# Side-chain replacements in a nanobody against a winged helix protein

The target is a winged helix DNA-binding domain-containing protein from Actinomycetes, possibly just one domain of it.

Target sequence: MSEHPTNGLNDVVHQRHRLGILTIAAESERVEFSYLREALDLTGGNLSRHITVLNEAGLLDIEKGYEGRRPRTWVSITETGRTALATEIAALRALVARHEPKQQPASS

Starting nanobody: QLQLVESGGGLVQAGGSLRLSCTASGSANVLGWFRQGPGKEREFVAVIIIGSGTTYYVDSVKGRFTISRDNAKNTLYLQMNSLKSEDTAVYYCAARVAGKNGFHYWGKGTRVTVSS

The predicted pose of the binder on its target:
Amino acid sequence: MSEHPTNGLNDVVHQRHRLGILTIAAESERVEFSYLREALDLTGGNLSRHITVLNEAGLLDIEKGYEGRRPRTWVSITETGRTALATEIAALRALVARHEPKQQPASS
Amino acid sequence: QLQLVESGGGLVQAGGSLRLSCTASGSANVLGWFRQGPGKEREFVAVIIIGSGTTYYVDSVKGRFTISRDNAKNTLYLQMNSLKSEDTAVYYCAARVAGKNGFHYWGKGTRVTVSS
Repeated sequence: MSEHPTNGLNDVVHQRHRLGILTIAAESERVEFSYLREALDLTGGNLSRHITVLNEAGLLDIEKGYEGRRPRTWVSITETGRTALATEIAALRALVARHEPKQQPASS
Repeated sequence: QLQLVESGGGLVQAGGSLRLSCTASGSANVLGWFRQGPGKEREFVAVIIIGSGTTYYVDSVKGRFTISRDNAKNTLYLQMNSLKSEDTAVYYCAARVAGKNGFHYWGKGTRVTVSS
């Protein structure tokens, strides 16, 4: 019996905020915490919790530093994180394909 | 402090199979296999996330390699099937622990040679 597409989803990645974090982080070499907070409309505490979950799963790295005397935090997607995101996207594409209409309606 | 000891490497013909083992002396959040081929950078092969059991593979080994873990023996495995000459490398067991970036603990490696 073939696998159902949802078998390719996992709870670490398949959460709307963590999926958002991974997709944004995949677009650049690194991304600043404040950018993620604004882009995803999260509180600092909620964002920090999700980043920690991803870091402990090995999907993100966290870099803390300073610009002048200002603390700054960056995240970057790991190689494992890129693979995890690709797996999630493939599962979602397969699920969408299963529930597309039988006929492809043309609009004119 | 976490110690990792690999075993199971050897010489095998292309198309053959080999199983690597790694015993761990402690707890980790993520366990994985990496490899370094002749003249190449070390590369990710496969990982298992301990809490969820979720696994990920580099594309070049997907469908051929299987990572697994025996909790009772605290042992990580890599089953390598349909081996190719480009799989020739030193294979390293590695661990990522809570609160740290990257894989901090590494075994000494076990050599795999795939002859054509």

The site on the target spans helical residues (N55, E56, A57, E79, T80, T83, A84, T87), a strand (L60, D61, I62) and loop residues (N10, D11, V12, G58).

All structures and changes in binding here are computed predictions, unconfirmed by measurement. Numbering runs sequentially along each chain, without an antibody scheme, and CDR1 to CDR3 are the nanobody's variable loops. Each step starts from the running best and is compared with it.

## Step 1: R to H at position 96

What happens when histidine replaces this CDR3 arginine?

Result: The replacement is predicted to be tolerated, with about equal standing, and is not kept. H96 retains a hydrogen bond to the target's N55 backbone but loses the one to L60 and the salt bridge with D61. New contacts may compensate, including binder A98 against target E56 and a backbone hydrogen bond from binder G99 to target N55.

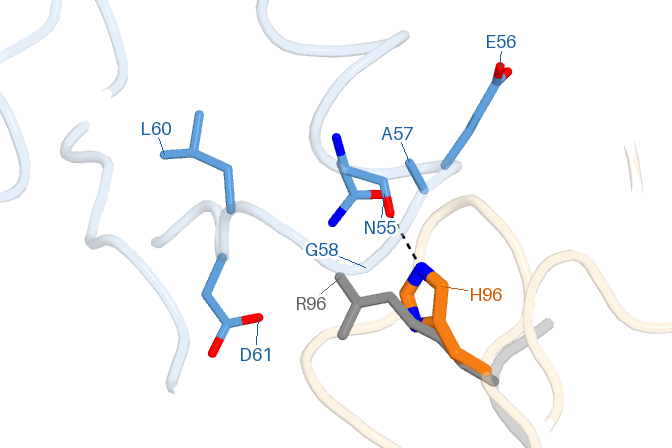
R to H at position 96, with the old side chain gray, the new one orange and target residues, including N55, L60 and D61, blue. The close-ups each come from a single predicted structure, whose polar contacts are dashed; a bond that most other predictions lack is treated as absent in the text.

## Step 2: N to D at position 101

How does a negative charge fare at this CDR3 position?

Result: It is predicted to destabilize the complex greatly. Binder N101 hydrogen-bonds to target N55 and the I62 backbone while resting against D61; the variant cannot be placed reliably. Aspartate lacks the amide's hydrogen-bond donor and may also repel target D61.

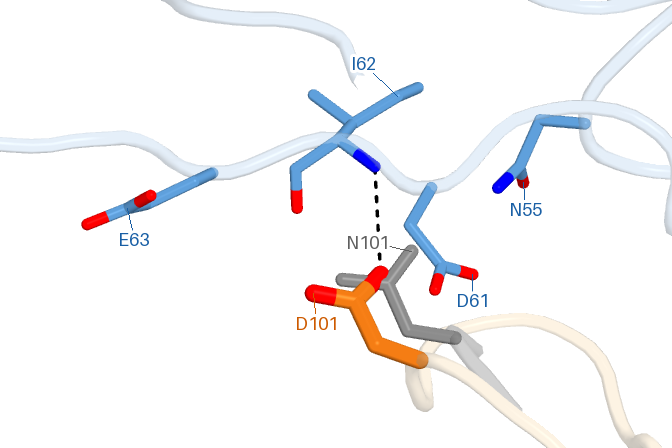
N to D at position 101, near target N55, D61 and I62.

## Step 3: R to Y at position 96

What does tyrosine do in the arginine's place?

Result: The variant is far inferior by the score, and its binding mode is uncertain. Since histidine is tolerated, losing the salt bridge to target D61 is probably not the whole cause. The bulkier ring may fit poorly against the target's backbone.

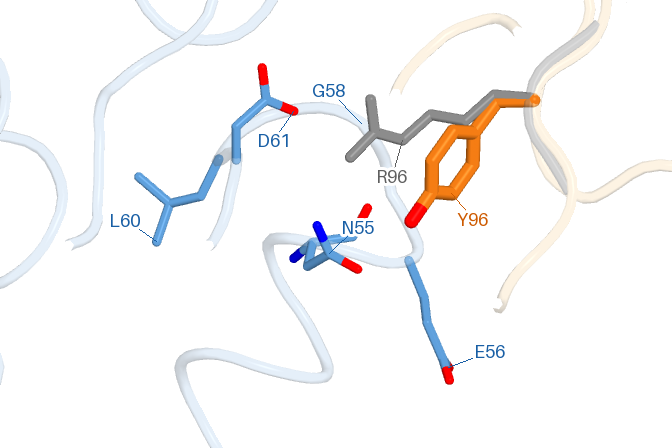
R to Y at position 96, overlaid on the earlier pose beside target N55, G58 and D61.

## Step 4: I to L at position 49, N to L at position 101

How do leucines in CDR2 and CDR3 affect the complex?

Result: Together they are predicted to diminish binding sharply. Binder I49 originally touches target A57, and leucine at 101 cannot reproduce asparagine's side-chain hydrogen bonds. No dependable pose emerges, and either replacement could be responsible.

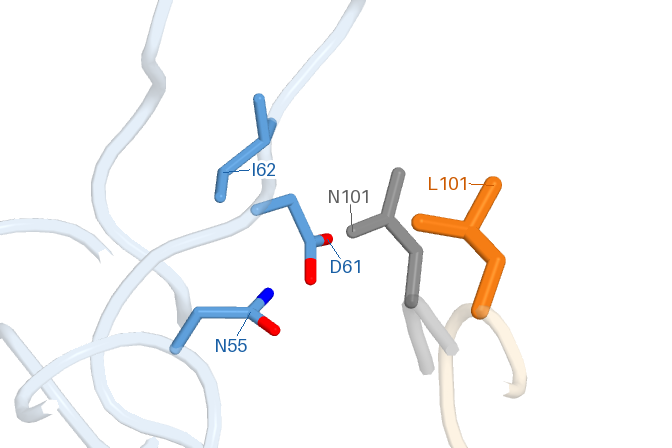
N to L at position 101, overlaid on the earlier pose beside target N55, D61 and I62.

## Step 5: Y to V at position 56

What follows from a smaller side chain just after CDR2?

Result: Valine is predicted to boost binding and joins the running best. It gives up tyrosine's hydrogen bond to target N10 but lies against T83 as well as T80 and A84. Binder K62 gains a hydrogen bond to target T87, while binder G102 loses one to target D61. A compact nonpolar group may sit more snugly on this helix.

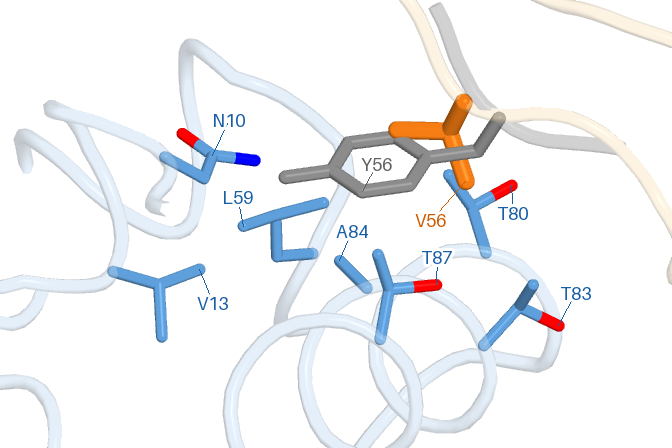
Y to V at position 56, with target N10, T80, T83, A84 and T87.

## Step 6: R to H at position 96, N to R at position 101

What if CDR3 carries its arginine at a different position?

Result: The pair is predicted to be severely damaging, and no reliable pose is found. Histidine alone is tolerated in step 1, so suspicion falls on R101, which may be too long for asparagine's place beside the target's I62 backbone.

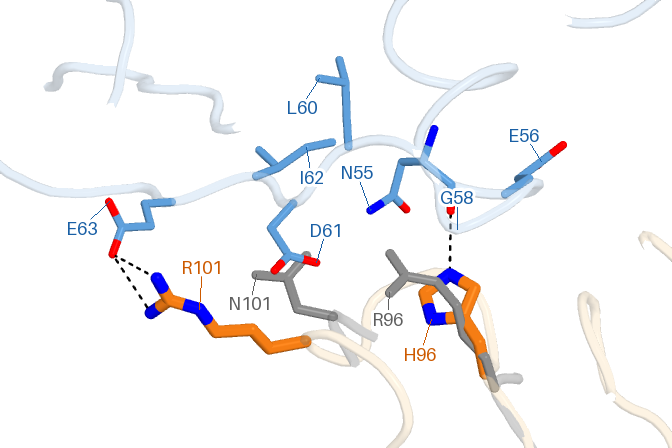
R to H at position 96 and N to R at position 101, near target N55, D61 and I62.

## Step 7: N to P at position 101

How does CDR3 respond to proline?

Result: A large destabilization of the complex is predicted, with no trustworthy placement. Proline cannot donate a hydrogen bond to the target's I62 backbone, and its ring may distort the loop.

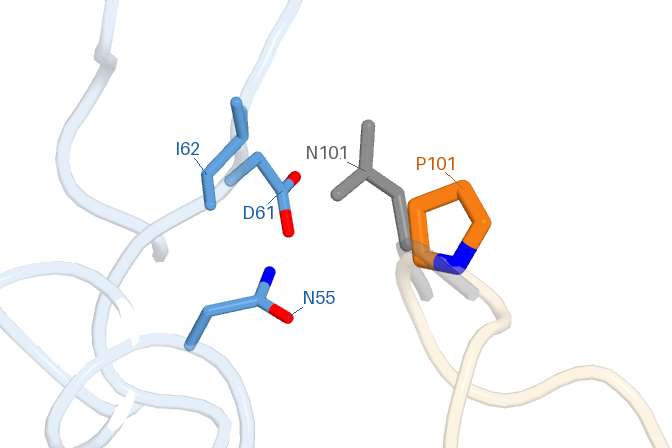
N to P at position 101, overlaid on the earlier pose beside target N55, D61 and I62.

## Step 8: G to K at position 51, K to Q at position 100

What comes of adding a lysine to CDR2 and removing one from CDR3?

Result: The variant is superior by the score, and both replacements carry forward. Neither original residue contacts the target steadily, nor does Q100. K51 just grazes target E56, so charge attraction may contribute, but the two effects cannot be separated.

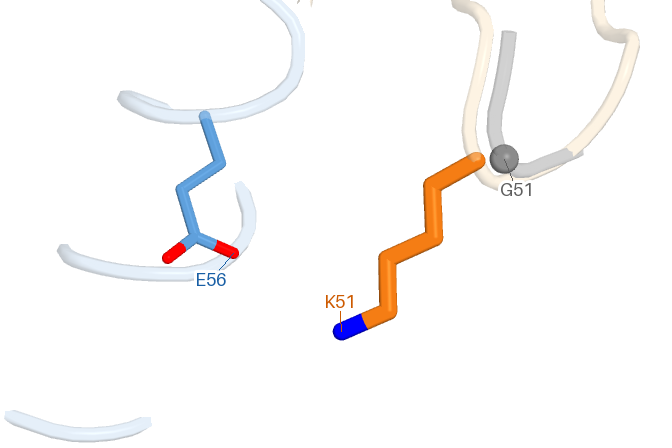
G to K at position 51, near target E56.

## Step 9: T to V at position 54, N to Y at position 101

How do valine in CDR2 and tyrosine in CDR3 fare together?

Result: They are predicted to diminish binding greatly, and the pose becomes uncertain. In the running best, T54 touches target N10, and N101 hydrogen-bonds to the target's I62 backbone. Losing that asparagine is a plausible cause, though valine is not tested alone.

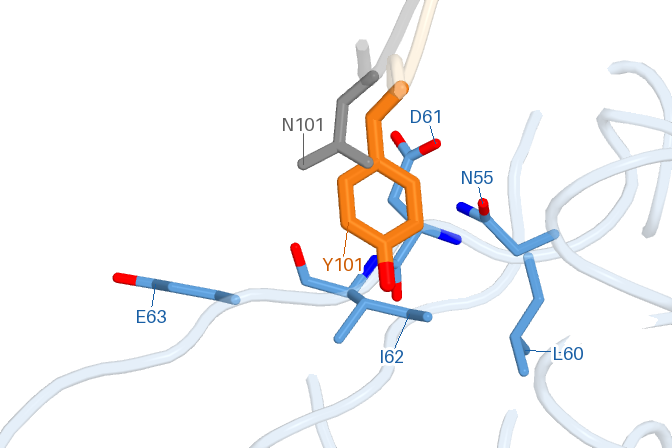
N to Y at position 101, overlaid on the earlier pose beside target N55, D61 and I62.

## Step 10: V to I at position 30, I to L at position 49

What is the effect of reshaping nonpolar side chains in CDR1 and CDR2?

Result: This design is far inferior by the score and has no dependable pose. Both original residues rest on target A57. Packing around that small alanine may leave little room for extra bulk or different branching.

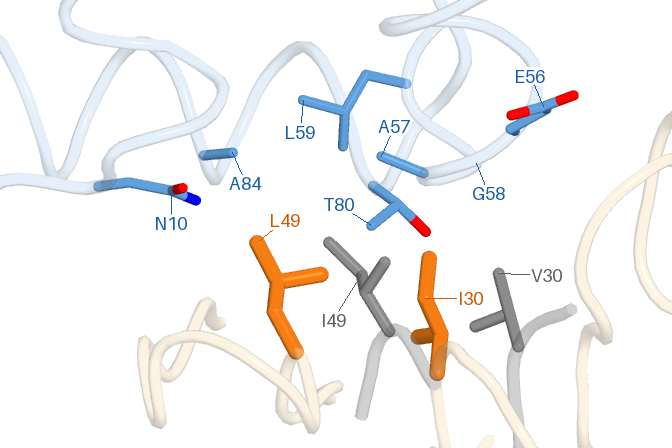
V to I at position 30 and I to L at position 49, with target E56, A57 and G58.

## Step 11: N to K at position 101

What does lysine do at this CDR3 position?

Result: It is predicted to be highly damaging. K101 still touches target D61 but forms no salt bridge, and the hydrogen bond to the I62 backbone disappears. Hydrogen-bond geometry seems to matter more here than opposite charge.

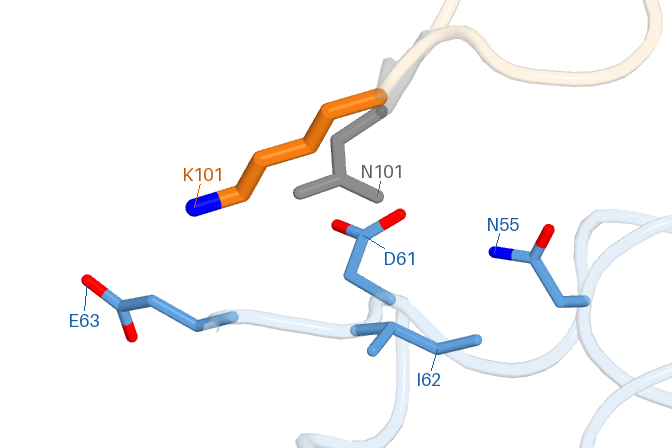
N to K at position 101, near target D61, I62 and E63.

## Step 12: V to L at position 30, V to N at position 56

What happens when one valine gives way to a larger residue and another to a polar one?

Result: The pair is predicted to destabilize the complex strongly, leaving its arrangement unresolved. Leucine may crowd target A57, or asparagine may suit the T80, T83 and A84 surface poorly.

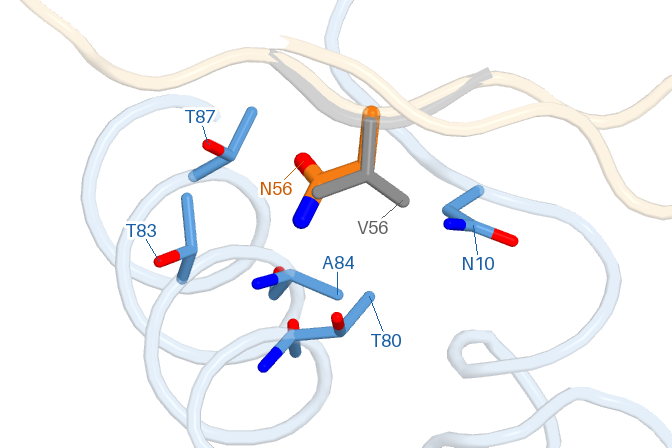
V to N at position 56, overlaid on the earlier pose beside target T80, T83 and A84.

## Step 13: F to L at position 103

What follows from removing this aromatic ring in CDR3?

Result: Binding is predicted to diminish steeply. Neither side chain contacts the target steadily. Target T80 trades binder V56 for V47, and binder G102 regains its hydrogen bond to target D61. These shifts do not explain the loss; the ring may support the loop's shape.

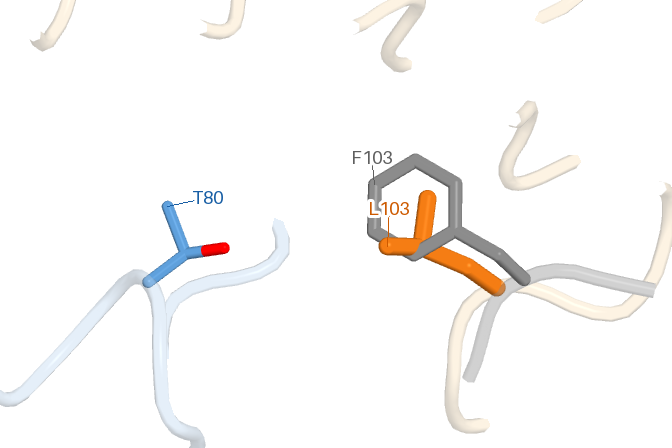
F to L at position 103, with target T80.

## Step 14: N to S at position 29, F to Y at position 103

How do hydroxyl groups in CDR1 and CDR3 affect the design?

Result: The pair is predicted to be advantageous and enters the running best. Where N29 only brushes target E56, S29 rests against it and hydrogen-bonds to its backbone. Y103 lightly touches target T80, which now meets binder V47 instead of V56. The new hydrogen bond may help, but neither replacement is isolated.

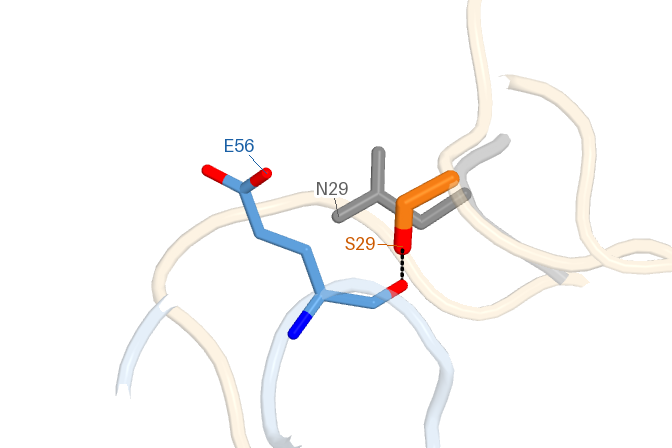
N to S at position 29, near target E56.

## Step 15: I to L at position 49

What does this CDR2 replacement do by itself?

Result: Leucine is far inferior by the score. Both isomers lie against target V12 and A57, so the contacts offer no explanation, though isoleucine's branching may fit better. This replacement could also contribute to the losses in steps 4 and 10.

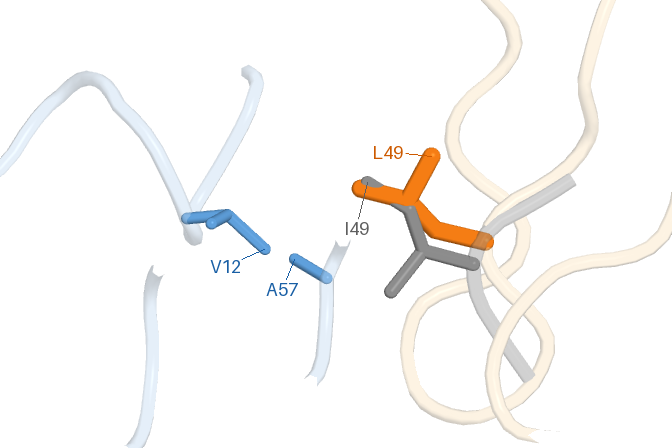
I to L at position 49, with target V12 and A57.

## Step 16: T to L at position 54, V to T at position 56

What if one position becomes more hydrophobic and a nearby one more polar?

Result: The combination is predicted to be very damaging. L54 presses against target N10 and V12, which T54 only skims, while T56 keeps target T83 but loses A84. Added bulk near the loop or poorer packing on the helix could be the cause.

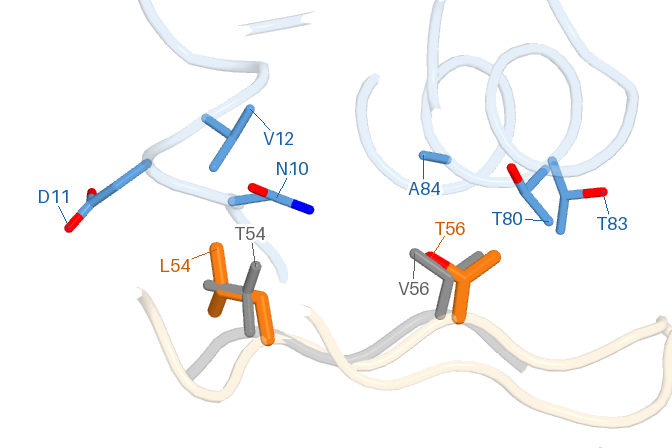
T to L at position 54 and V to T at position 56, with target N10, V12, T83 and A84.

## Step 17: Y to M at position 103

How does flexible methionine compare with tyrosine?

Result: It is inferior by the score. The light touch on target T80 disappears, and T80 shifts from binder V47 back to V56. Binder G102 regains its hydrogen bond to target D61. Together with step 13, the outcome suggests that position 103 prefers an aromatic ring.

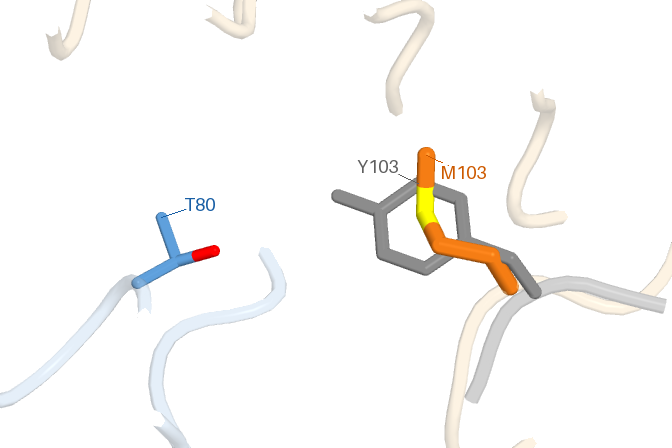
Y to M at position 103, with target T80.

## Step 18: S to N at position 29, V to Y at position 56

What happens when these positions return to their starting residues?

Result: The reversal is predicted to destabilize the complex greatly. Y56 recovers its hydrogen bond to target N10, but N29 lacks serine's bond to the target's E56 backbone. Binder K51 loses a salt bridge with E56, and binder V47 leaves target T80. These losses plausibly outweigh the recovered bond.

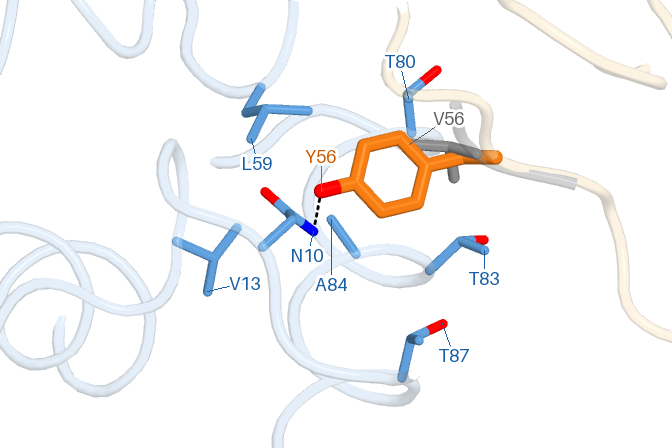
V to Y at position 56, with target N10, T80 and A84.

## Which design ranks highest?

The design from step 14 is the overall best, far superior to the start by the score and with a confidently predicted interface. It carries N to S at position 29, G to K at 51, Y to V at 56, K to Q at 100 and F to Y at 103.

Final sequence: QLQLVESGGGLVQAGGSLRLSCTASGSASVLGWFRQGPGKEREFVAVIIIKSGTTVYVDSVKGRFTISRDNAKNTLYLQMNSLKSEDTAVYYCAARVAGQNGYHYWGKGTRVTVSS

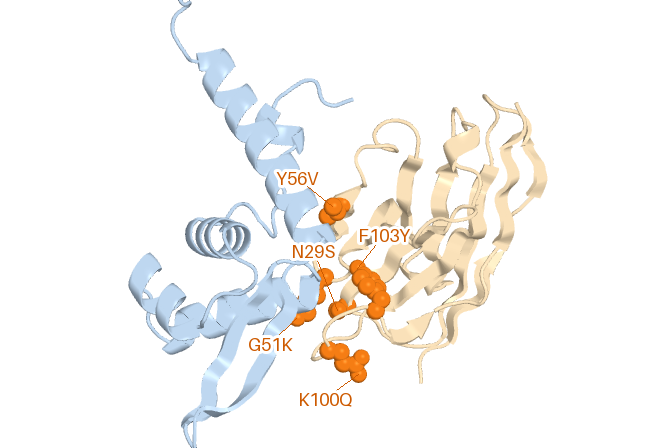
The whole final complex, with the target pale blue, the binder pale orange and side chains that differ from the start as orange spheres.

## What does this target want from a binder?

Along the target's strand, the predictions favor well-placed hydrogen-bond donors. Binder N101 bonds to target N55 and the I62 backbone, and every variant replacing it fares far worse. Binder R96 bonds to the target's N55 and L60 backbones and pairs with D61; histidine is tolerated in its place.

On the helices, they favor precisely shaped nonpolar residues: binder V30 and I49 against target A57, and compact binder V56 against target T83 and A84. Binder F44, never varied, covers target E79, T80 and T83.

Around target E56, the favored design offers a small hydrogen-bonding S29 and a positive K51, though each arrives with another replacement. Binder position 103 does best with an aromatic ring despite little direct contact.

The predictions argue against replacing binder N101, against tyrosine at 96, leucine at 49 and leucine or methionine at 103, and against tyrosine at 56. Small polar residues at 56 also fare poorly, but are tested only alongside other replacements.